Interviewer: The target is a DUF4303 domain-containing protein from Actinomycetes, and the binder is a 67-residue minibinder.
Target sequence: MQPTESELADAVHRAARAALLDLFRVHPDHRFYYCTLVTSGEGYGPALSAWSAEALAAESERQGCAPLDLKWSYADSPFCCYGEAHLEPVRPLFEARGDLFDLPDDAADAEFELRPRAMETAVARLDAEGVFGTGADRHRVVATVEVPSEDGNDERTLRLNPPEAPTDWAVETGADVVRPAPTDAPSLF
Starting binder sequence: GRYFSPKAAHSFDLKFFYLFLAHKFGKTPTEIKAEFAAWLEERGLDVDDPDDVTPEVKKEFAEYLAQ

Predicted starting complex, target first:
């Protein structure tokens, strides 16, 4: 039996919600500014990562590097893979859809689009539920889905966040998508 | 010049690869890690070098385990 995209999104949403709320509850004195779901380049299943301002400062000091070297790197966070016990049950659902290695090229491409899309649906639902804060507090958090080595990560981040939230992210990462739709396109010329 | 660390991302990606294969083949992640490193070494490849651990190399190893 093969889980649908909707069933993946539901499972990811429940697991990520539990993990994030637990993270925030255990660290109530942290200002979390970055929350990501991550899948592998092979689309195997999600992990959770996050950064807080406090963890960033501590990790920058521990490593002897500038905070900006770590600030938007999900993989360098001490919270990388947080709540794996919550997320572990999701992995079999991704696996039950088959291995991308075993699919014809067109089917593998479609599958590689479907799985991150299910994760985006989950992040958008968490946002709608207020997990990343509301009002002005929402603007302090960038929430996204990352696939290592994918060019589409920037567009996904802009799609999943209100415009004010990723302002620093866009400048500091050099994201090519900082230019919104033309605000005042020259009429010709 | 970006803030992203390729080494940390590589380590994270390998963790997922080992967990996935461990579940798929009924082994521990530690067993998978050791087998992958040995299998790469026979081919003159280094598990810690992201340029040596390509999607095609990962697929070949998965096929090897499926034998």
């Amino acid at each position: 039996m093969q889980p649908t995209e909707s069933e993946l999104a539901d499972a990811v949403h429940r697991a990520a919600r539990a993990a994030l709320l637990d993270l925030f509850r255990v660290h109530p004195d942290h200002r979390f500014y970055y929350c990501t779901l991550v899948t592998s380049g092979e689309g195997y299943g999600p992990a959770l990562s996050a950064w807080s301002a406090e963890a960033l400062a501590a990790e920058s000091e521990r490593q002897g590097c500038a905070p900006l070297d770590l600030k938007w790197s999900y993989a360098d966070s001490p919270f990388c893979c947080y709540g794996e016990a919550h997320l572990e049950p999701v992995r079999p659902l991704f696996e039950a859809r088959g291995d991308l290695f075993d699919l014809p090229d067109d089917a593998a491409d479609a599958e590689f689009e479907l799985r991150p899309r299910a994760m985006e649906t989950a992040v958008a639902r968490l946002d709608a539920e207020g997990v990343f804060g509301t009002g002005a507090d929402r603007h302090r958090v960038v929430a996204t889905v990352e696939v290592p080595s994918e060019d589409g990560n920037d567009e996904r981040t802009l799609r999943l966040n209100p415009p004010e939230a990723p302002t620093d992210w866009a400048v500091e990462t050099g994201a090519d998508v900082v230019r919104p739709a033309p605000t005042d396109a020259p009429s010709l010329f | 010049g970006r803030y992203f660390s390729p080494k940390a991302a590589h380590s994270f990606d390998l963790k997922f690869f080992y967990l996935f294969l461990a579940h798929k083949f009924g082994k521990t992640p530690t067993e998978i890690k050791a087998e992958f490193a040995a299998w790469l070494e026979e081919r003159g490849l280094d598990v810690d070098d992201p340029d040596d651990v390509t999607p095609e190399v990962k697929k070949e190893f998965a096929e090897y385990l499926a034998q």

Designer: Every structure and every binding effect we discuss is computed from structural models; none has been measured.

Interviewer: The starting design is the current lead. Rate Lys59 to Asp on the binder: helps, hurts, or neutral?

Designer: Hurts, by prediction, so the lead stays. Lys59 sits on the binder's third helix and packs against the target's Phe101. With Asp there, the model no longer settles on a trustworthy pose, so no new contacts can be read. A likely reason is charge: the target has Asp99 and Asp102 beside that phenylalanine, and a third acid is poorly placed among them.

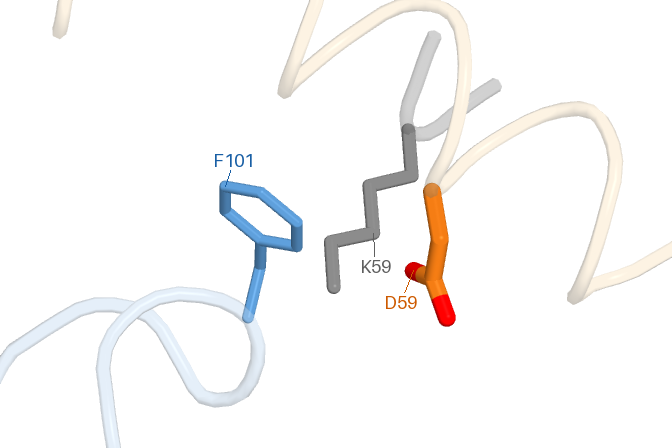
Close-up of Lys59 to Asp near the target's Phe101, with the old side chain in gray, the new one in orange and the target in blue. Each close-up shows one of several predicted models, with close polar atoms joined by dashes; some don't hold up in repeat predictions, and the text doesn't count them.

Interviewer: Would ordering Lys24 to Arg together with Lys59 to Glu give me a better binder than I have now?

Designer: No, a worse binder is predicted, and the lead is unchanged. Lys24, on the first helix, forms a salt bridge with the target's Asp99, while Lys59 packs on Phe101. The pose is again too uncertain to show what replaces them. Arg keeps the positive charge and Glu reverses it, so Glu looks the likelier problem, but the pair doesn't separate the two swaps.

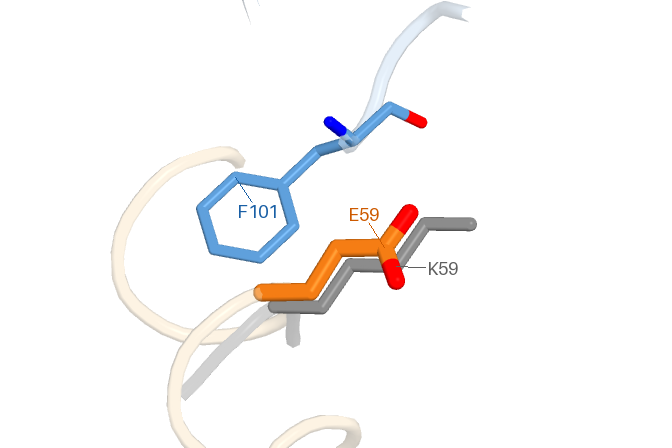
Close-up of Lys59 to Glu, one of this design's two swaps, near the target's Phe101.

Interviewer: If we swap in Lys24 to Gln alone, does the binder hold onto the target any differently?

Designer: Yes, it is predicted to lose hold, and the lead stays put. This tests position 24 by itself. Lys24 has its salt bridge with the target's Asp99; Gln is polar but uncharged, so it can't keep that bridge, which probably explains the loss. The model offers no reliable pose to show what Gln does instead.

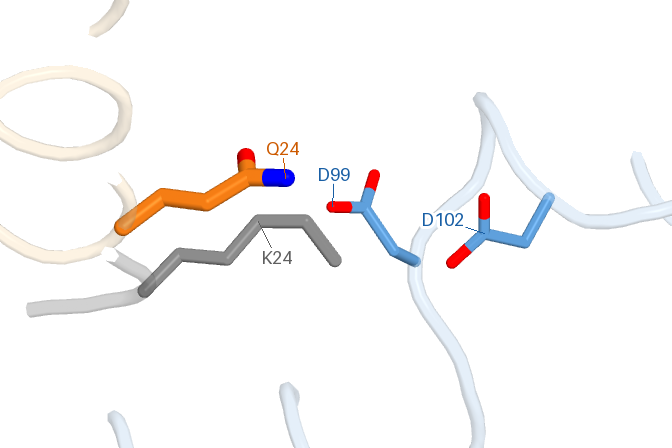
Close-up of Lys24 to Gln near the target's Asp99 and Asp102.

Interviewer: Does binding survive Phe12 to Asp intact?

Designer: No, it weakens in the prediction, and the lead carries on without it. Phe12 is on the first helix, packed against the target's Val38, Tyr74, Cys80 and Cys81. That is a largely greasy setting, and a small, charged Asp presumably suits it badly. The complex isn't modelled with confidence once the ring is gone.

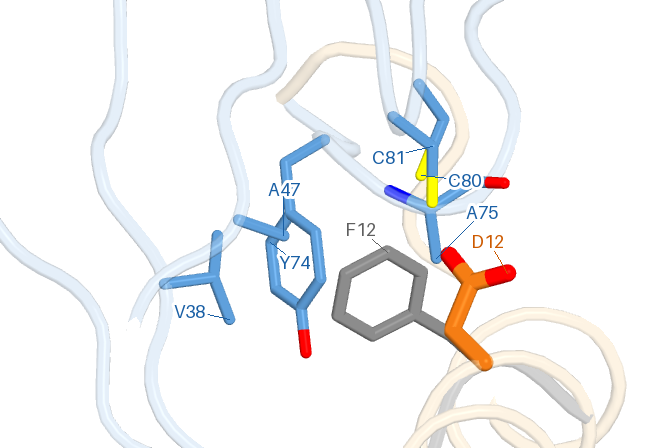
Close-up of Phe12 to Asp, with the variant laid onto the earlier design's pose, near the target's Val38, Tyr74, Cys80 and Cys81.

Interviewer: Is this binder improved by Phe16 to Met plus Ala62 to Tyr?

Designer: It appears so, by prediction, and this design becomes the current lead. On the first helix, Phe16 touches the target's Ser40 and Ala47; Met16 keeps only Ser40. On the third helix, Ala62 packs on Phe101, whereas Tyr62 packs on both Phe101 and Asp102 and adds a hydrogen bond to Asp102. Tyr's ring and hydroxyl plausibly suit that spot, though the swaps come together and neither can claim the gain.

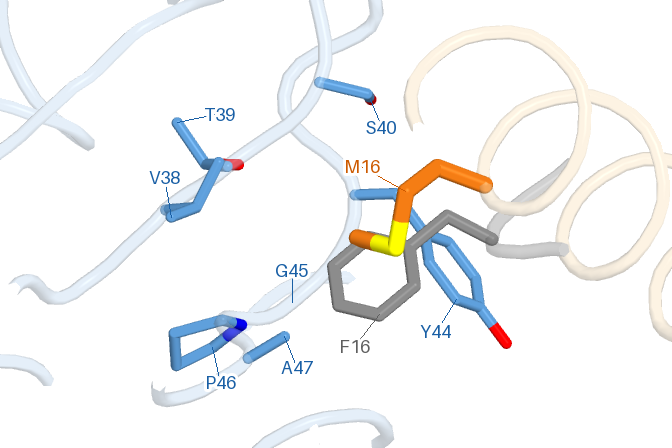
Close-up of Phe16 to Met, one of this design's two swaps, near the target's Ser40, Tyr44 and Ala47.

Interviewer: Consider Phe4 to Tyr with Ala8 to Val. Does the pair raise, lower, or preserve binding to the target?

Designer: Lowers it, the model predicts, so the lead is kept. Phe4, in the loop before the first helix, packs on the target's Ser73. Tyr4 gives that up for slight contact with Trp72 and Glu146. Val8, at the start of the helix, keeps Ala8's contact with Ala75 and adds Asp76, and the binder's Tyr3 gains Leu68. The weaker seating of residue 4 may be the cost, but the pair leaves that open.

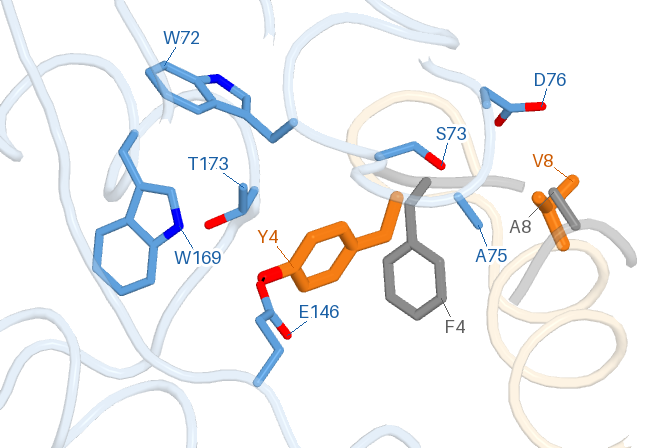
Close-up of Phe4 to Tyr and Ala8 to Val near the target's Trp72, Ser73, Ala75, Asp76 and Glu146.

Interviewer: Rate Phe17 to His: helps, hurts, or neutral?

Designer: Neutral, as predicted, and the lead isn't replaced. Phe17, on the first helix, packs on the target's Phe101. His17 lets go of it and hydrogen-bonds to Tyr44 instead. Nearby, Met16 trades Ser40 for Tyr44, and His23 picks up Glu95. The new polar contact may roughly repay the lost ring packing.

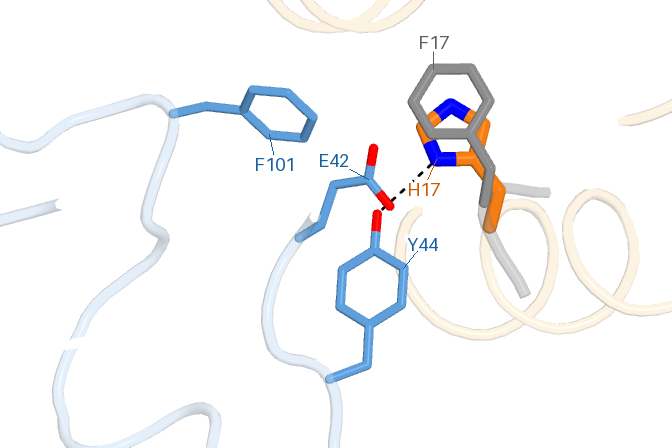
Close-up of Phe17 to His near the target's Glu42, Tyr44 and Phe101.

Interviewer: Would ordering Asp13 to Gln with Tyr62 to Phe give me a better binder than I have now?

Designer: No, an equivalent binder is expected, and the lead stands. Asp13, on the first helix, packs on the target's Pro148 but sits close to Glu42, another acid. Gln13 keeps Pro148, adds Ser40, and hydrogen-bonds to Tyr74 and to the backbone of Thr39. Phe62 keeps Tyr62's packing on Phe101 and Asp102 but lacks the hydroxyl, so the hydrogen bond to Asp102 goes. Met16 also loses Ser40. Gains at 13 may be offsetting losses at 62.

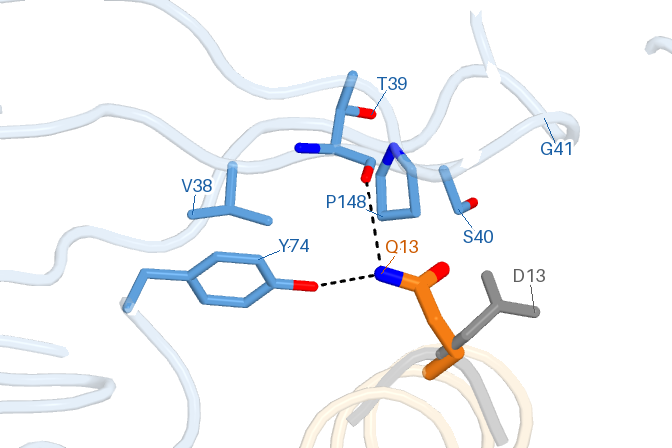
Close-up of Asp13 to Gln, one of this design's two swaps, near the target's Thr39, Ser40, Tyr74 and Pro148.

Interviewer: If we swap in Phe12 to Ala and Asp13 to Phe, does the binder hold onto the target any differently?

Designer: Yes, it loses hold in the prediction, and the lead remains. In the lead, Phe12 packs on the target's Val38, Ala47, Tyr74, Cys80 and Cys81. Ala is nonpolar but much too small to cover all that, a probable part of the problem. Phe13 removes the like charge near Glu42, yet that doesn't rescue the design. With no dependable pose, the two effects can't be told apart.

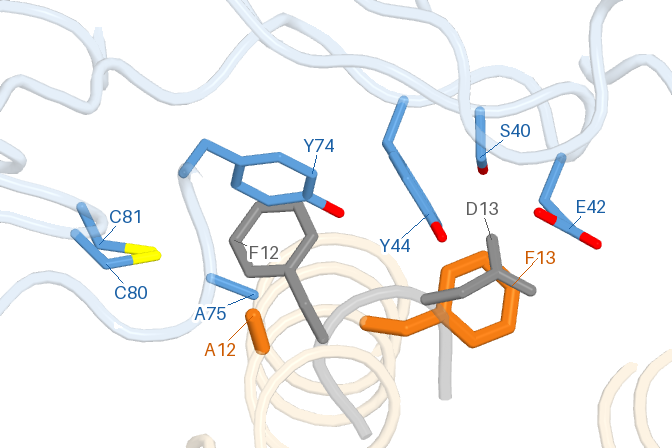
Close-up of Phe12 to Ala and Asp13 to Phe near the target's Glu42, Tyr74, Cys80 and Cys81.

Interviewer: Does binding survive Phe4 to Gln plus Ala8 to Trp intact?

Designer: No, it is predicted to weaken, and the lead is retained. The contacts don't explain why. Gln4 stays on the target's Ser73, adds Tyr74, and hydrogen-bonds to Ser73 and to the backbone of Trp72. Trp8 packs on Ala75 and Asp76 and hydrogen-bonds to Asp76, while Met16 gains Tyr44. Trp is far bulkier than Ala, so fitting it in may carry a cost that a contact list misses.

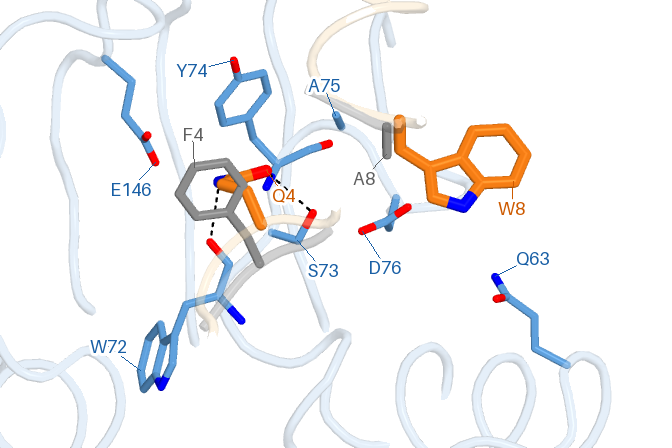
Close-up of Phe4 to Gln and Ala8 to Trp near the target's Trp72, Ser73, Tyr74, Ala75 and Asp76.

Interviewer: Is this binder improved by Phe17 to His with Leu19 to Phe?

Designer: It appears not; binding worsens in the model, and the lead holds its place. His17 hydrogen-bonds to the target's Tyr44 and this time also keeps Phe101, and Met16 gains Tyr44. Leu19, on the first helix, has no steady contact, and Phe19 manages only a slight one with Glu84. Since His17 alone comes out neutral on this same lead, Phe19 looks like the burden, perhaps because a greasy ring gains little beside an acid.

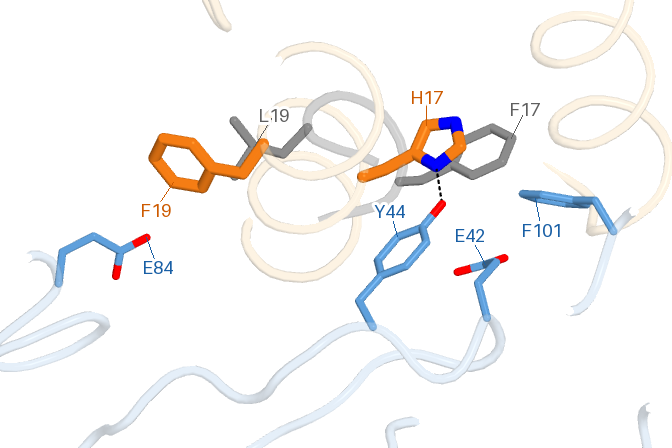
Close-up of Phe17 to His and Leu19 to Phe near the target's Tyr44, Glu84 and Phe101.

Interviewer: Consider Arg2 to Leu with Phe17 to Ile. Does the pair raise, lower, or preserve binding to the target?

Designer: Lowers it, by prediction, so the lead doesn't change. Arg2, in the loop near the binder's start, makes a backbone-to-backbone hydrogen bond with the target's Thr173; Leu2 has no steady contact. Ile17 moves from Phe101 to Tyr44, and Phe20 loses Phe101 too, though Tyr62 gains Asp99. Less aromatic packing on Phe101 is a reasonable suspect, but the swaps aren't separated.

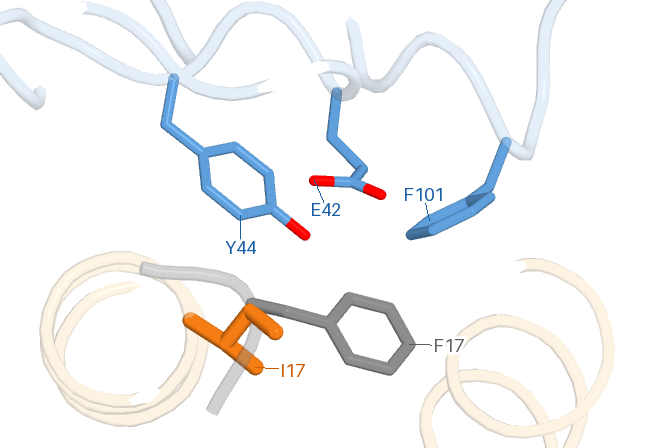
Close-up of Phe17 to Ile, one of this design's two swaps, near the target's Tyr44 and Phe101.

Interviewer: Rate Arg2 to Phe: helps, hurts, or neutral?

Designer: Neutral, on the prediction, and the lead stays as it is. The backbone hydrogen bond to the target's Thr173 disappears, but Phe2 packs on Thr173 and Glu172. That added side-chain contact may make up for the missing bond.

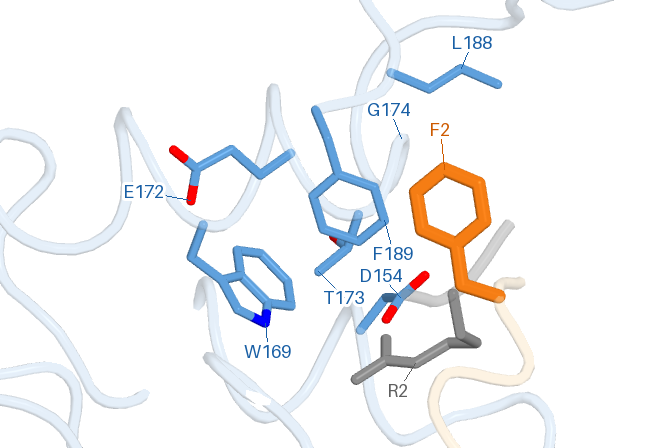
Close-up of Arg2 to Phe near the target's Glu172 and Thr173.

Interviewer: Would ordering Tyr62 to Gln give me a better binder than I have now?

Designer: No, a worse binder is predicted, and the lead survives. Tyr62 packs on the target's Phe101 and Asp102 and hydrogen-bonds to Asp102. Gln62 has just a hydrogen bond to Asp99. Phe17 and Phe20 also lose Phe101, and Phe20 loses Asp99. Met16 gains Pro46 and His23 gains Pro92, apparently too little in return. Gln has no ring to lay against Phe101, which probably matters here.

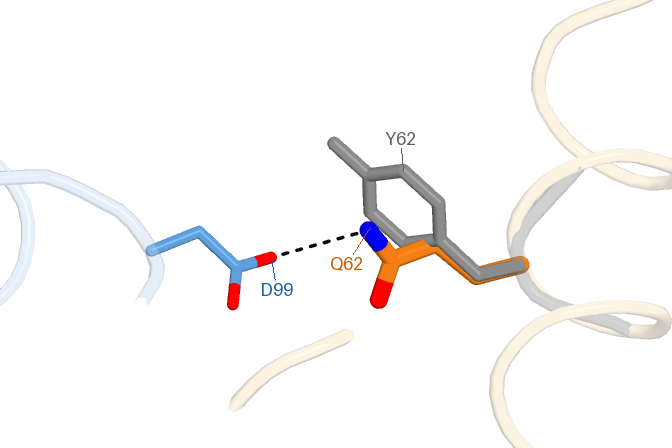
Close-up of Tyr62 to Gln near the target's Asp99, with the old binder laid onto the new pose.

Interviewer: If we swap in Phe20 to Met and Tyr62 to Phe, does the binder hold onto the target any differently?

Designer: Yes, it loses hold, according to the model, and the lead is untouched. Phe20, on the first helix, packs on the target's Tyr44, Asp99 and Phe101; Met20 keeps only Tyr44. Phe62 packs on Asp99, Phe101 and Asp102 but has no hydrogen bond to Asp102. His23 gains Glu95. Losing the ring at 20 is a plausible cause, though this pair can't prove it.

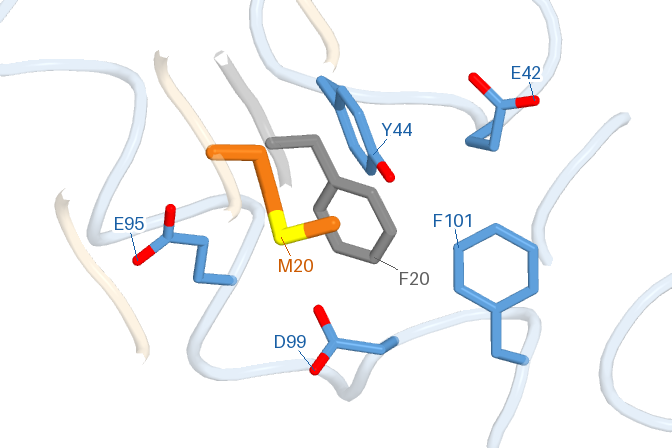
Close-up of Phe20 to Met, one of this design's two swaps, near the target's Tyr44, Asp99 and Phe101.

Interviewer: Does binding survive Phe4 to Gln, on its own, intact?

Designer: Yes, and it improves in the prediction, making this the current lead. Phe4 packs only on the target's Ser73, while Gln4 packs on Ser73, Tyr74 and Ala75. The backbone of the binder's Ser5 gains a hydrogen bond to Asp76, and Met16 trades Ser40 for Tyr44 and Ala47. A polar side chain plausibly suits this spot better than a greasy ring. It also recasts the earlier pair: Gln4 helps alone but not with Trp8, so Trp8 looks like the liability there.

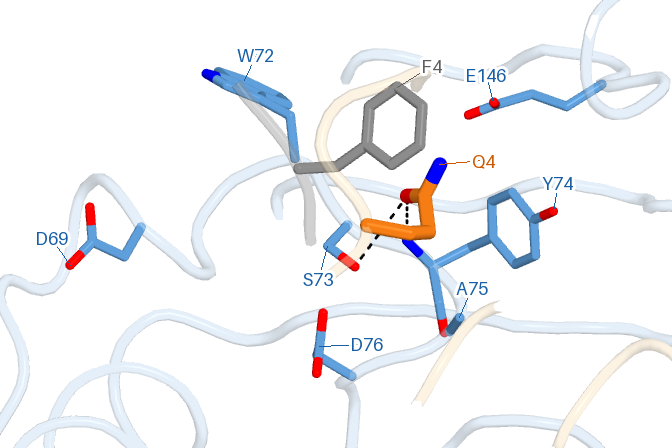
Close-up of Phe4 to Gln near the target's Ser73, Tyr74, Ala75 and Asp76.

Interviewer: Is this binder improved by Asp13 to Glu plus Leu19 to Asp?

Designer: It appears so, the model predicts, and the design takes over as the current lead. The contacts don't account for it. Glu13 packs on the target's Pro148 but is still an acid close to Glu42. Leu19 packs on Arg91; Asp19 gives that up and lands near Glu84, another like charge. Met16 gains Thr39 but loses Ala47, Phe17 loses Tyr44, and His23 loses Pro92. The gain belongs to the pair, with its cause unclear.

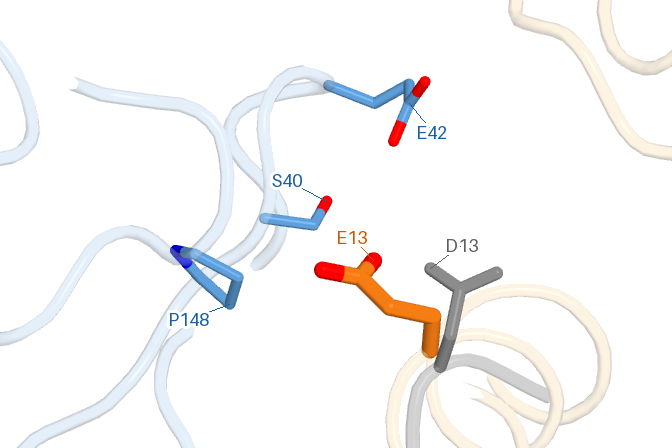
Close-up of Asp13 to Glu, one of this design's two swaps, near the target's Ser40, Glu42 and Pro148.

Interviewer: Consider Phe12 to Lys. Does it raise, lower, or preserve binding to the target?

Designer: Lowers it, and by a large margin in the prediction, so the lead is kept. Phe12 packs on the target's Val38, Ala47, Tyr74, Cys80 and Cys81; Lys12 touches only Ala75 and Cys80. Ser5's backbone hydrogen bond to Asp76 goes, as does Lys59's hydrogen bond to the backbone of Phe101, while Phe17 gains Tyr44. A charged chain is probably a poor replacement for a ring in that greasy setting.

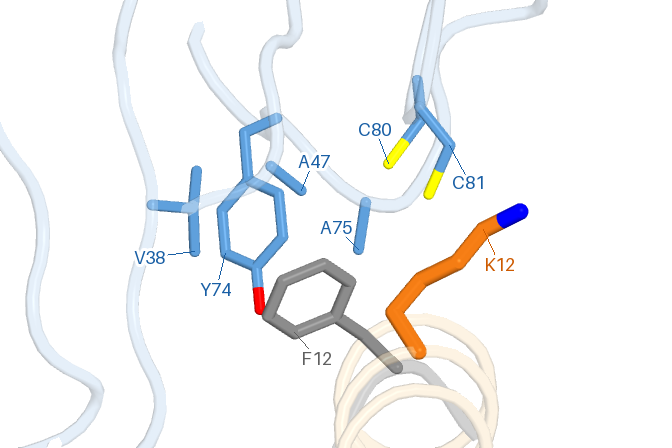
Close-up of Phe12 to Lys near the target's Val38, Ala47, Tyr74, Cys80 and Cys81.

Interviewer: Which design stands as the overall best?

Designer: The current lead, carrying Phe4 to Gln, Asp13 to Glu, Phe16 to Met, Leu19 to Asp and Ala62 to Tyr. It is predicted to bind far better than the starting design, with a confidently modelled interface.
Final binder sequence: GRYQSPKAAHSFELKMFYDFLAHKFGKTPTEIKAEFAAWLEERGLDVDDPDDVTPEVKKEFYEYLAQ

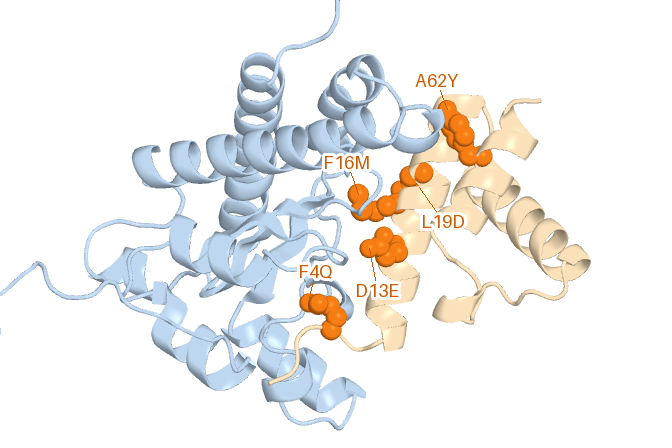
The whole final complex, with the target in pale blue, the binder in pale orange, and the side chains that differ from the start as orange spheres.

Interviewer: So what does this target want from a binder?

Designer: The predictions favor a large aromatic at position 12, against the target's Val38, Ala47, Tyr74, Cys80 and Cys81. Asp and Lys both fail there, and so does Ala, though only tested alongside another swap.

Around the target's Phe101, they favor rings backed by positive charge. Position 62 wants an aromatic: Tyr is in the best design, Phe is tolerated in one pair, and Gln is worse. Phe20 seems worth keeping, though Met is tried only in a pair. Position 17 accepts Phe or His, while Ile is doubtful. Lys24 pairs with Asp99, and losing its charge hurts. Lys59 is best left alone, since acids there do badly.

Near Ser73 to Asp76, Gln suits position 4, and position 8 is safer small, because Trp appears costly. At position 19, avoid Phe; Asp is acceptable alongside Glu13, for reasons the contacts don't show. Position 2 is more forgiving, as Phe changes little.

The main things to avoid are charge at position 12, acids at 59, and bulk added merely to collect contacts.